The target is the Nif11 domain-containing protein from a Bdellovibrionales bacterium.

Target sequence: MESQSQEQNLSPSPFAVQDFYSELATRVSGYNAKLILDMALIEVGFDFTEVSAEEKKLNCDEAKNLCLELIKQGGPAFQVGKNLYHQIQ

Starting binder sequence: SNRARRRLLEIAKEALEELEEEEEEEEDMSEDEKEIRRVFMEIIRRIIEALEKDKNPSRETLEYYANFLIDILESFGLDKAARKVKQVLKDLQ

Predicted complex (target, then binder):
């Protein structure tokens, strides 16, 4: 397998922040899903100054970083982060 | 309890050592797969550090770490190790 230099992938991902909320909310209450997601968004440094942060579309690097942060939190977030990570290209 | 804490530490350390010995033999992993594997292993290290620092963790804390370990170990296919952690979790309840 040939190795390539790592590049940031700024291409659009298939996900908006709302998609992460929706997946978390299948496992926990809507309030807990929002708390988990807000903590993860803060940890990865997402900008919350926009009016509709939940509609924010994520590029691939942003989506991957959010997935990895959810994985680091464990619990219901772990499975969401792992599953969605494998769907990002 | 302190017994559950020590058992979780033992299982986590053994699993981490096994994973570290195998790390350089996975030639077909993509960079994304390597990254998530590294994150999983770092979480195991953080759990070990937390349990070494907290000599008297609550039952809820032990359950949190045990379930976290189970998730990670199953993701690696280390089902025997995961079953050992499940037994620790059962004994806590």
């Amino acid at each position: 397998m040939e190795s390539q230099s790592q590049e940031q992938n700024l291409s659009p991902s298939p996900f908006a922040v709302q998609d992460f909320y929706s997946e978390l909310a299948t496992r926990v209450s809507g309030y807990n899903a929002k708390l988990i997601l807000d903590m993860a968004l803060i940890e990865v440094g997402f900008d919350f100054t926009e009016v509709s942060a939940e509609e924010k579309k994520l590029n691939c690097d942003e989506a991957k970083n959010l997935c990895l942060e959810l994985i680091k939190q464990g619990g219901p977030a772990f499975q969401v982060g792992k599953n969605l990570y494998h769907q990002i290209q | 309890s302190n017994r559950a804490r020590r058992r979780l530490l033992e299982i986590a350390k053994e699993a981490l050592e096994e994973l570290e010995e195998e790390e350089e033999e996975e030639e077909d992993m993509s960079e994304d797969e390597k990254e998530i594997r590294r994150v999983f292993m770092e979480i195991i290290r953080r759990i070990i550090e937390a349990l070494e620092k907290d000599k008297n963790p609550s039952r809820e804390t032990l359950e949190y770490y045990a379930n976290f370990l189970i998730d990670i170990l199953e993701s690696f296919g280390l089902d025997k190790a995961a079953r050992k952690v499940k037994q620790v979790l059962k004994d806590l309840q």

All structures and binding effects described here were computed, and none was measured.

The first design changed the binder's second helix, with aspartate in place of Glu35, serine in place of Ile36 and histidine in place of Val39. All three original residues touched the target's Leu68, with Ile36 also reaching its Ile71 and Tyr85, and Val39 its Lys72. The changes were predicted to impair binding severely, and the starting sequence remained the incumbent. No reliable complex emerged, perhaps because short or polar side chains covered this hydrophobic patch poorly.

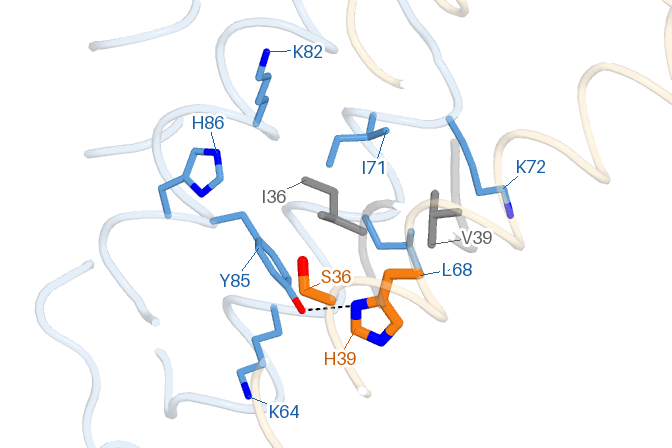
Histidine in place of Val39 and serine in place of Ile36, with old side chains gray, new ones orange, and target residues, including Leu68, Ile71 and Tyr85, blue. In every panel, a dashed line is a polar contact in that particular model; some don't hold up in repeat predictions, and the text doesn't count them.

Next came serine in place of Glu35, isoleucine in place of Phe68 and tyrosine in place of Asp71. Glu35 lay against the target's Leu68, Phe68 against its Gln73, Gly74 and Phe78, and Asp71 against Phe78. Predicted binding fell sharply, and the binder could not be placed with confidence. A branched side chain may fit beside the glycine less well than a flat ring, though the other changes could also have been responsible.

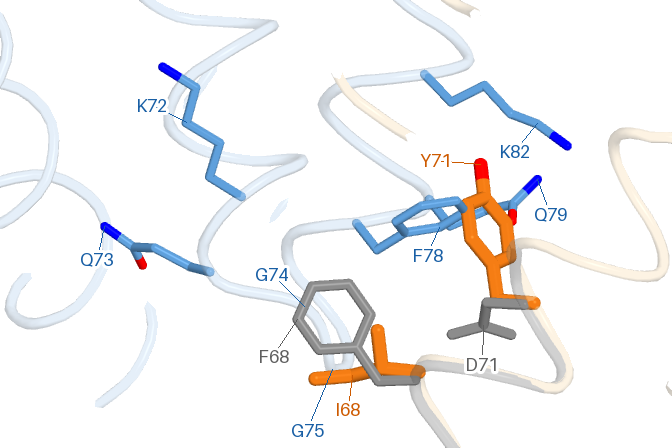
Isoleucine in place of Phe68 and tyrosine in place of Asp71, overlaid on the earlier pose near target Gly74 and Phe78.

Tyrosine in place of Glu35 was then paired with leucine in place of Phe68, altering the same contacts with the target's Leu68 and its Gln73, Gly74 and Phe78. The pair was predicted to impair binding greatly and left the pose uncertain. Leucine preserved hydrophobic character at position 68, so the ring's shape may have mattered, unless the bulky tyrosine was at fault.

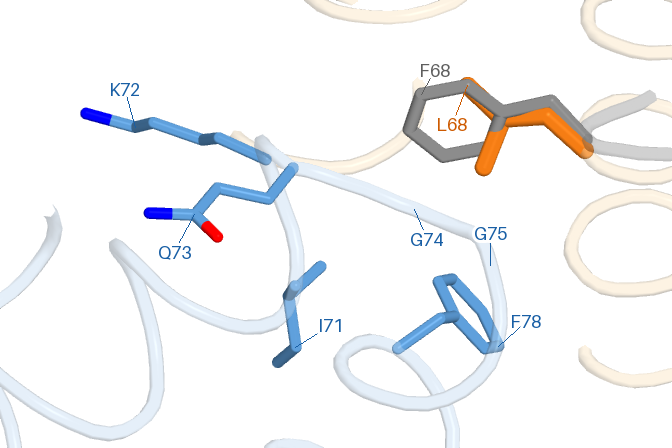
Leucine in place of Phe68, overlaid on the earlier pose near target Gln73, Gly74 and Phe78.

The following design had leucine in place of Ile36 and histidine in place of Phe68. The isoleucine had touched the target's Leu68, Ile71 and Tyr85, and the phenylalanine its Gln73, Gly74 and Phe78. This combination was predicted to improve binding and became the incumbent. Leu36 retained only the Tyr85 contact, while His68 rested on Gly74 and Phe78 and formed a hydrogen bond to the backbone of the target's Ile71. A flat ring that also satisfies a backbone polar group offers a plausible explanation, although neither change was tested alone.

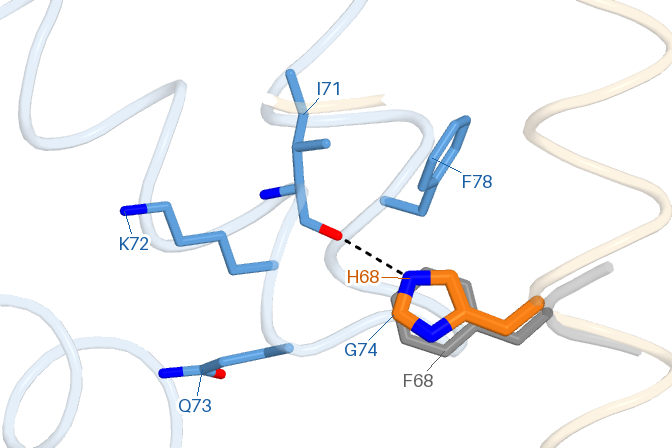
Histidine in place of Phe68, with target Ile71, Gly74 and Phe78.

The new incumbent received glutamate in place of Asp32, tyrosine in place of Val39 and methionine in place of Pro57. Asp32 made a salt bridge with the target's Lys64, a backbone hydrogen bond to Tyr85 and a contact with Gln89. Val39 touched the target's Leu68 and Lys72, while Pro57, in a loop, had no lasting contact. The changes were predicted to impair binding heavily.

Glu32 kept the hydrogen bond, but the salt bridge passed to the binder's Glu35. Tyr39 gained a hydrogen bond to the backbone of the target's Leu68 and touched its Ile71. Meanwhile, the binder's Ile43 lost contact with the target's Lys72, and the binder's Arg46 came close to that like charge. The larger side chains may have shifted the helix at a cost that new hydrogen bonds could not repay.

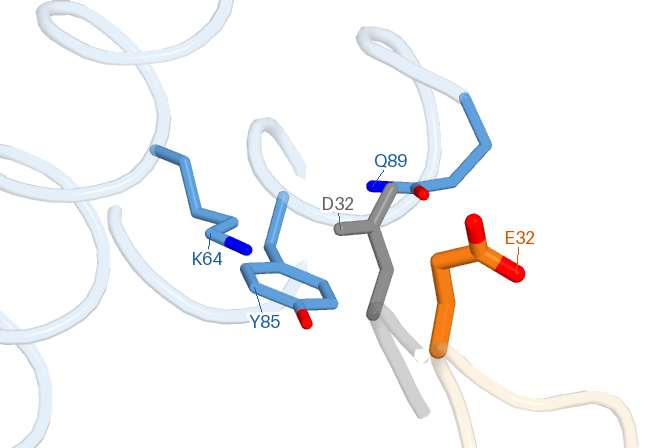
Glutamate in place of Asp32, with target Lys64, Tyr85 and Gln89.

Another design used arginine in place of Glu35, which touched the target's Leu68, and valine in place of Leu36, which touched its Tyr85. It was predicted to impair binding. Both contacts survived, and Arg35 added a hydrogen bond to the target's Asn65. Positive charge near the target's Lys64, or thinner packing from valine, might have outweighed that bond.

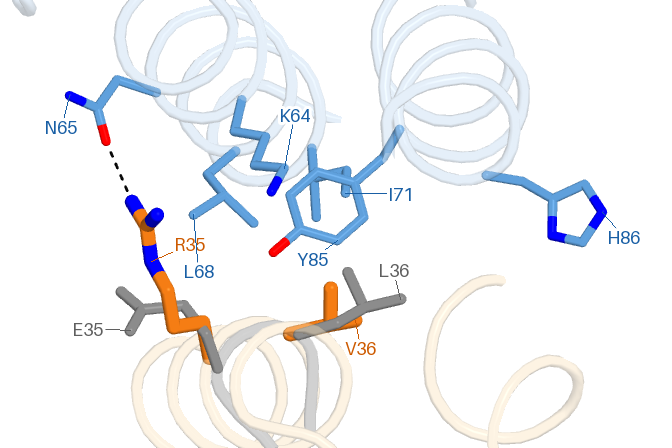
Arginine in place of Glu35 and valine in place of Leu36, with target Asn65, Leu68 and Tyr85.

Valine in place of Leu36 returned alongside leucine in place of Glu33 and arginine in place of Ser75. Leu36 met the target's Tyr85, Glu33 grazed its His86, and Ser75 lay against its Lys82. A large loss of binding was predicted, with no dependable pose. Arginine beside Lys82 could have added repulsion to any packing lost with valine.

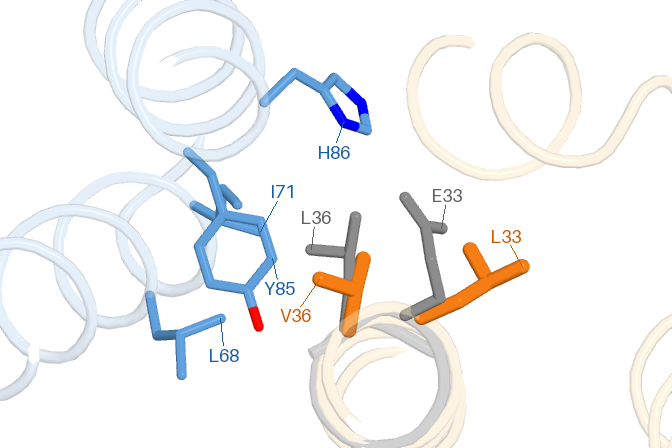
Valine in place of Leu36 and leucine in place of Glu33, overlaid on the earlier pose near target Tyr85 and His86.

On the third helix, the next changes were leucine in place of Tyr64 and tyrosine in place of Asp71. Tyr64 formed a hydrogen bond to the backbone of the target's Gln73, and Asp71 touched its Phe78. The design was predicted to impair binding severely, and its placement was unresolved. Leucine's side chain cannot make that bond, and a ring at position 71 may have crowded Phe78.

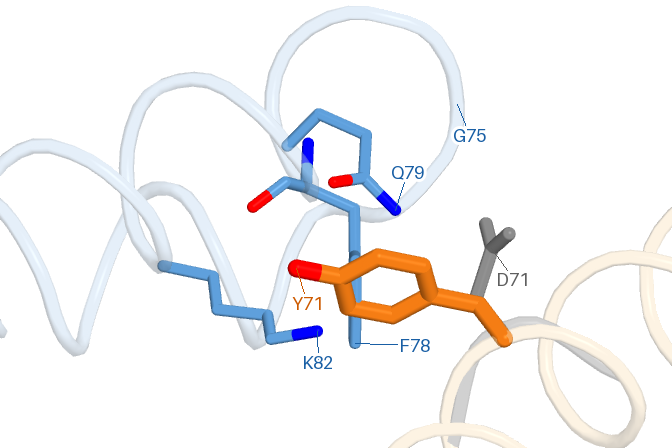
Tyrosine in place of Asp71, overlaid on the earlier pose near target Phe78 and Lys82.

Glutamate in place of Asp32 was then combined with arginine in place of Phe40. The aspartate engaged the target's Lys64, Tyr85 and Gln89, while the phenylalanine covered its Ile71 and Phe78. Modelled binding was far weaker, and no credible arrangement was found. Burying a charge against those hydrophobic residues would probably be costly, and glutamate's extra length may again have been unsuitable.

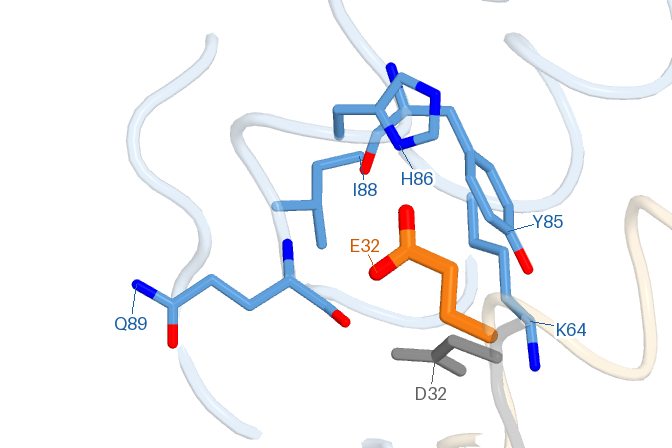
Glutamate in place of Asp32, overlaid on the earlier pose near target Lys64, Tyr85 and Gln89.

A further design carried phenylalanine in place of Glu33, aspartate in place of Leu36 and valine in place of Phe40. The original residues respectively brushed the target's His86, touched its Tyr85, and lay on its Ile71 and Phe78. Together the changes were predicted to impair binding greatly. There was no trustworthy pose to inspect, but aspartate brought charge to a hydrophobic contact, and valine may have been too short to reach Phe78.

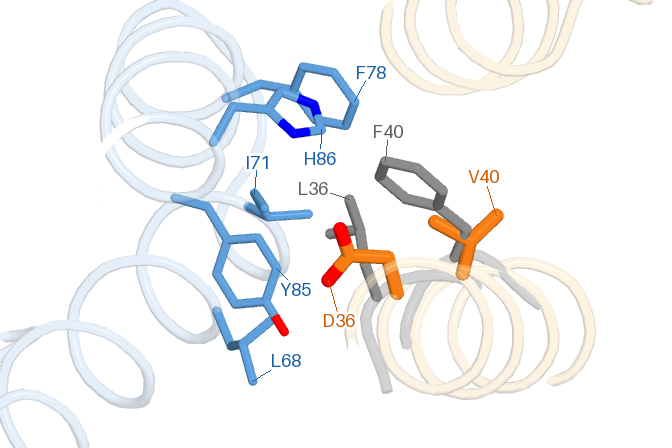
Aspartate in place of Leu36 and valine in place of Phe40, overlaid on the earlier pose near target Phe78 and Tyr85.

Next were lysine in place of Glu33, valine in place of Leu36 and alanine in place of Ile43. Glu33 skimmed the target's His86, Leu36 met its Tyr85, and Ile43 rested on its Ile71 and Lys72. Predicted binding dropped steeply, leaving the binder's position in doubt. Shortening two hydrophobic side chains probably removed useful packing, though the charge reversal may have contributed.

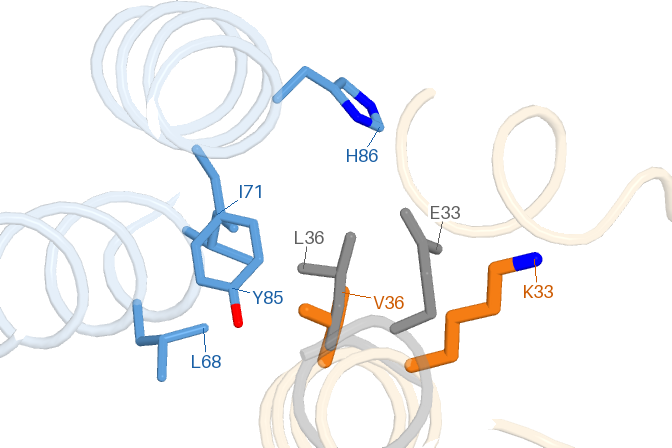
Valine in place of Leu36 and lysine in place of Glu33, with target Tyr85 and His86.

Another design put leucine in place of Ile43, which touched the target's Ile71 and Lys72, and leucine in place of Ile72, which touched its Phe78. These changes were predicted to impair binding. Both leucines kept the same partners, while the binder's Val39 lost the target's Lys72 and its Glu35 gained a hydrogen bond to the target's Tyr85. The contacts did not clearly explain the decline, but isoleucine's branching may have fitted better.

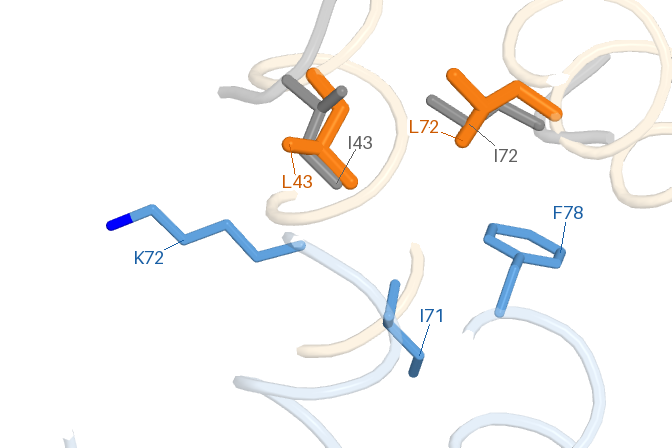
Leucine in place of both Ile43 and Ile72, with target Ile71, Lys72 and Phe78.

The following design had isoleucine in place of Glu35, leucine in place of Phe40 and lysine in place of Ile47. Glu35 had touched the target's Leu68 and Phe40 its Ile71 and Phe78, whereas Ile47 had no persistent partner. The changes were predicted to improve binding, and all three passed into the new incumbent. Ile35 only grazed the target's Leu68 and Tyr85, Leu40 retained Phe78 alone, and Lys47 made no regular contact. These sparser contacts did not account for the gain, which might have come from removing charge beside a hydrophobic patch or from easier packing between the binder's helices.

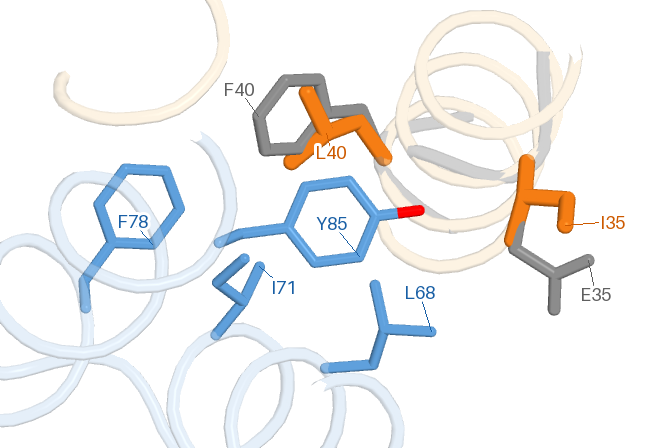
Leucine in place of Phe40 and isoleucine in place of Glu35, with target Leu68, Phe78 and Tyr85.

This incumbent was given alanine in place of Ile43, isoleucine in place of His68 and leucine in place of Ile72. Ile43 touched the target's Ile71 and Lys72, and the binder's Ile72 met Phe78. His68 bonded to the target's Ile71 backbone and lay against its Lys72, Gly74 and Phe78. The set was predicted to impair binding severely and yielded no convincing complex. Losing the ring and its hydrogen bond, along with bulk at position 43, was a likely cause.

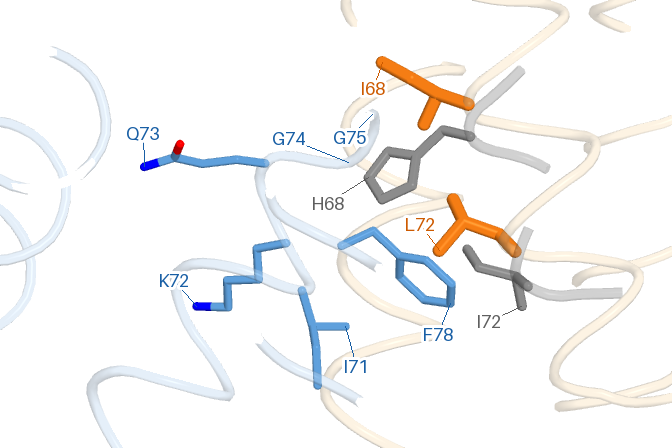
Isoleucine in place of His68 and leucine in place of Ile72, overlaid on the earlier pose near target Ile71, Gly74 and Phe78.

Then came tyrosine in place of Asp32, leucine in place of Ile35 and methionine in place of Asp71. Asp32 engaged the target's Lys64 and Tyr85, Ile35 brushed its Leu68 and Tyr85, and Asp71 touched its Phe78. Computed binding deteriorated sharply, and the pose became unreliable. Tyrosine could not supply the salt bridge to Lys64, which may explain part of the loss.

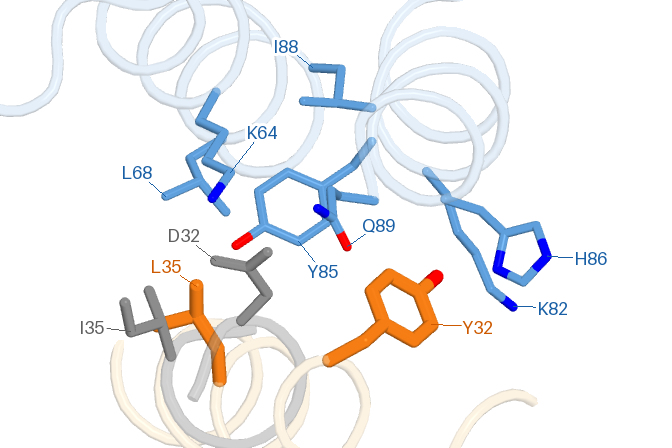
Tyrosine in place of Asp32 and leucine in place of Ile35, overlaid on the earlier pose near target Lys64, Leu68 and Tyr85.

Alanine in place of Asp71 was paired with leucine in place of Ile72, changing two residues that touched the target's Phe78. The pair was predicted to impair binding greatly, with no well-supported pose. Since larger and smaller replacements for Asp71 had all accompanied losses, its charge or particular shape may have mattered, although leucine at position 72 had also appeared only in poorer designs.

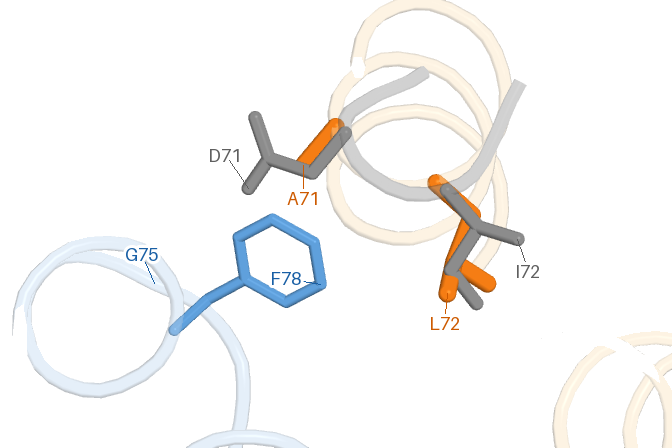
Alanine in place of Asp71 and leucine in place of Ile72, overlaid on the earlier pose near target Gly75 and Phe78.

The best design overall was the incumbent carrying Ile35, Leu36, Leu40, Lys47 and His68. It was predicted to bind far better than the starting sequence, with a confidently modelled interface.

Best binder sequence: SNRARRRLLEIAKEALEELEEEEEEEEDMSEDEKILRRVLMEIIRRKIEALEKDKNPSRETLEYYANHLIDILESFGLDKAARKVKQVLKDLQ

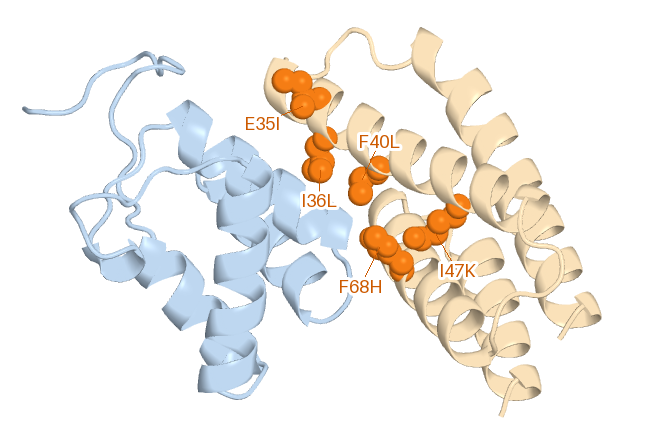
The whole final complex, with the target pale blue, the binder pale orange and side chains that differ from the start as orange spheres.

For this target, the predictions favor a hydrophobic face bordered by well-placed polar groups, though every preference is inferred from combined changes. On the binder's second helix, they favor aliphatic side chains: Leu36 against the target's Tyr85, Val39 against its Leu68 and Lys72, Leu40 against its Phe78, and Ile43 against its Ile71 and Lys72. At one end, the short, acidic Asp32 pairs with the target's Lys64 and makes a backbone hydrogen bond to Tyr85.

On the third helix, they favor rings able to hydrogen-bond to the target's backbone, with Tyr64 reaching Gln73 and His68 reaching Ile71. The binder's Asp71 and Ile72 complete the packing around Phe78, and its small Ser75 sits against the target's Lys82.

The predictions argue against charged or shortened side chains at binder positions 36 and 40, alanine at 43, bulky rings at 32, 39 or 71, aliphatic replacements at 64 or 68, and positive charge near the target's lysines. Even glutamate at 32 and leucine at 43 or 72 appeared only in designs with weaker predicted binding, suggesting that exact length and shape matter alongside chemical class.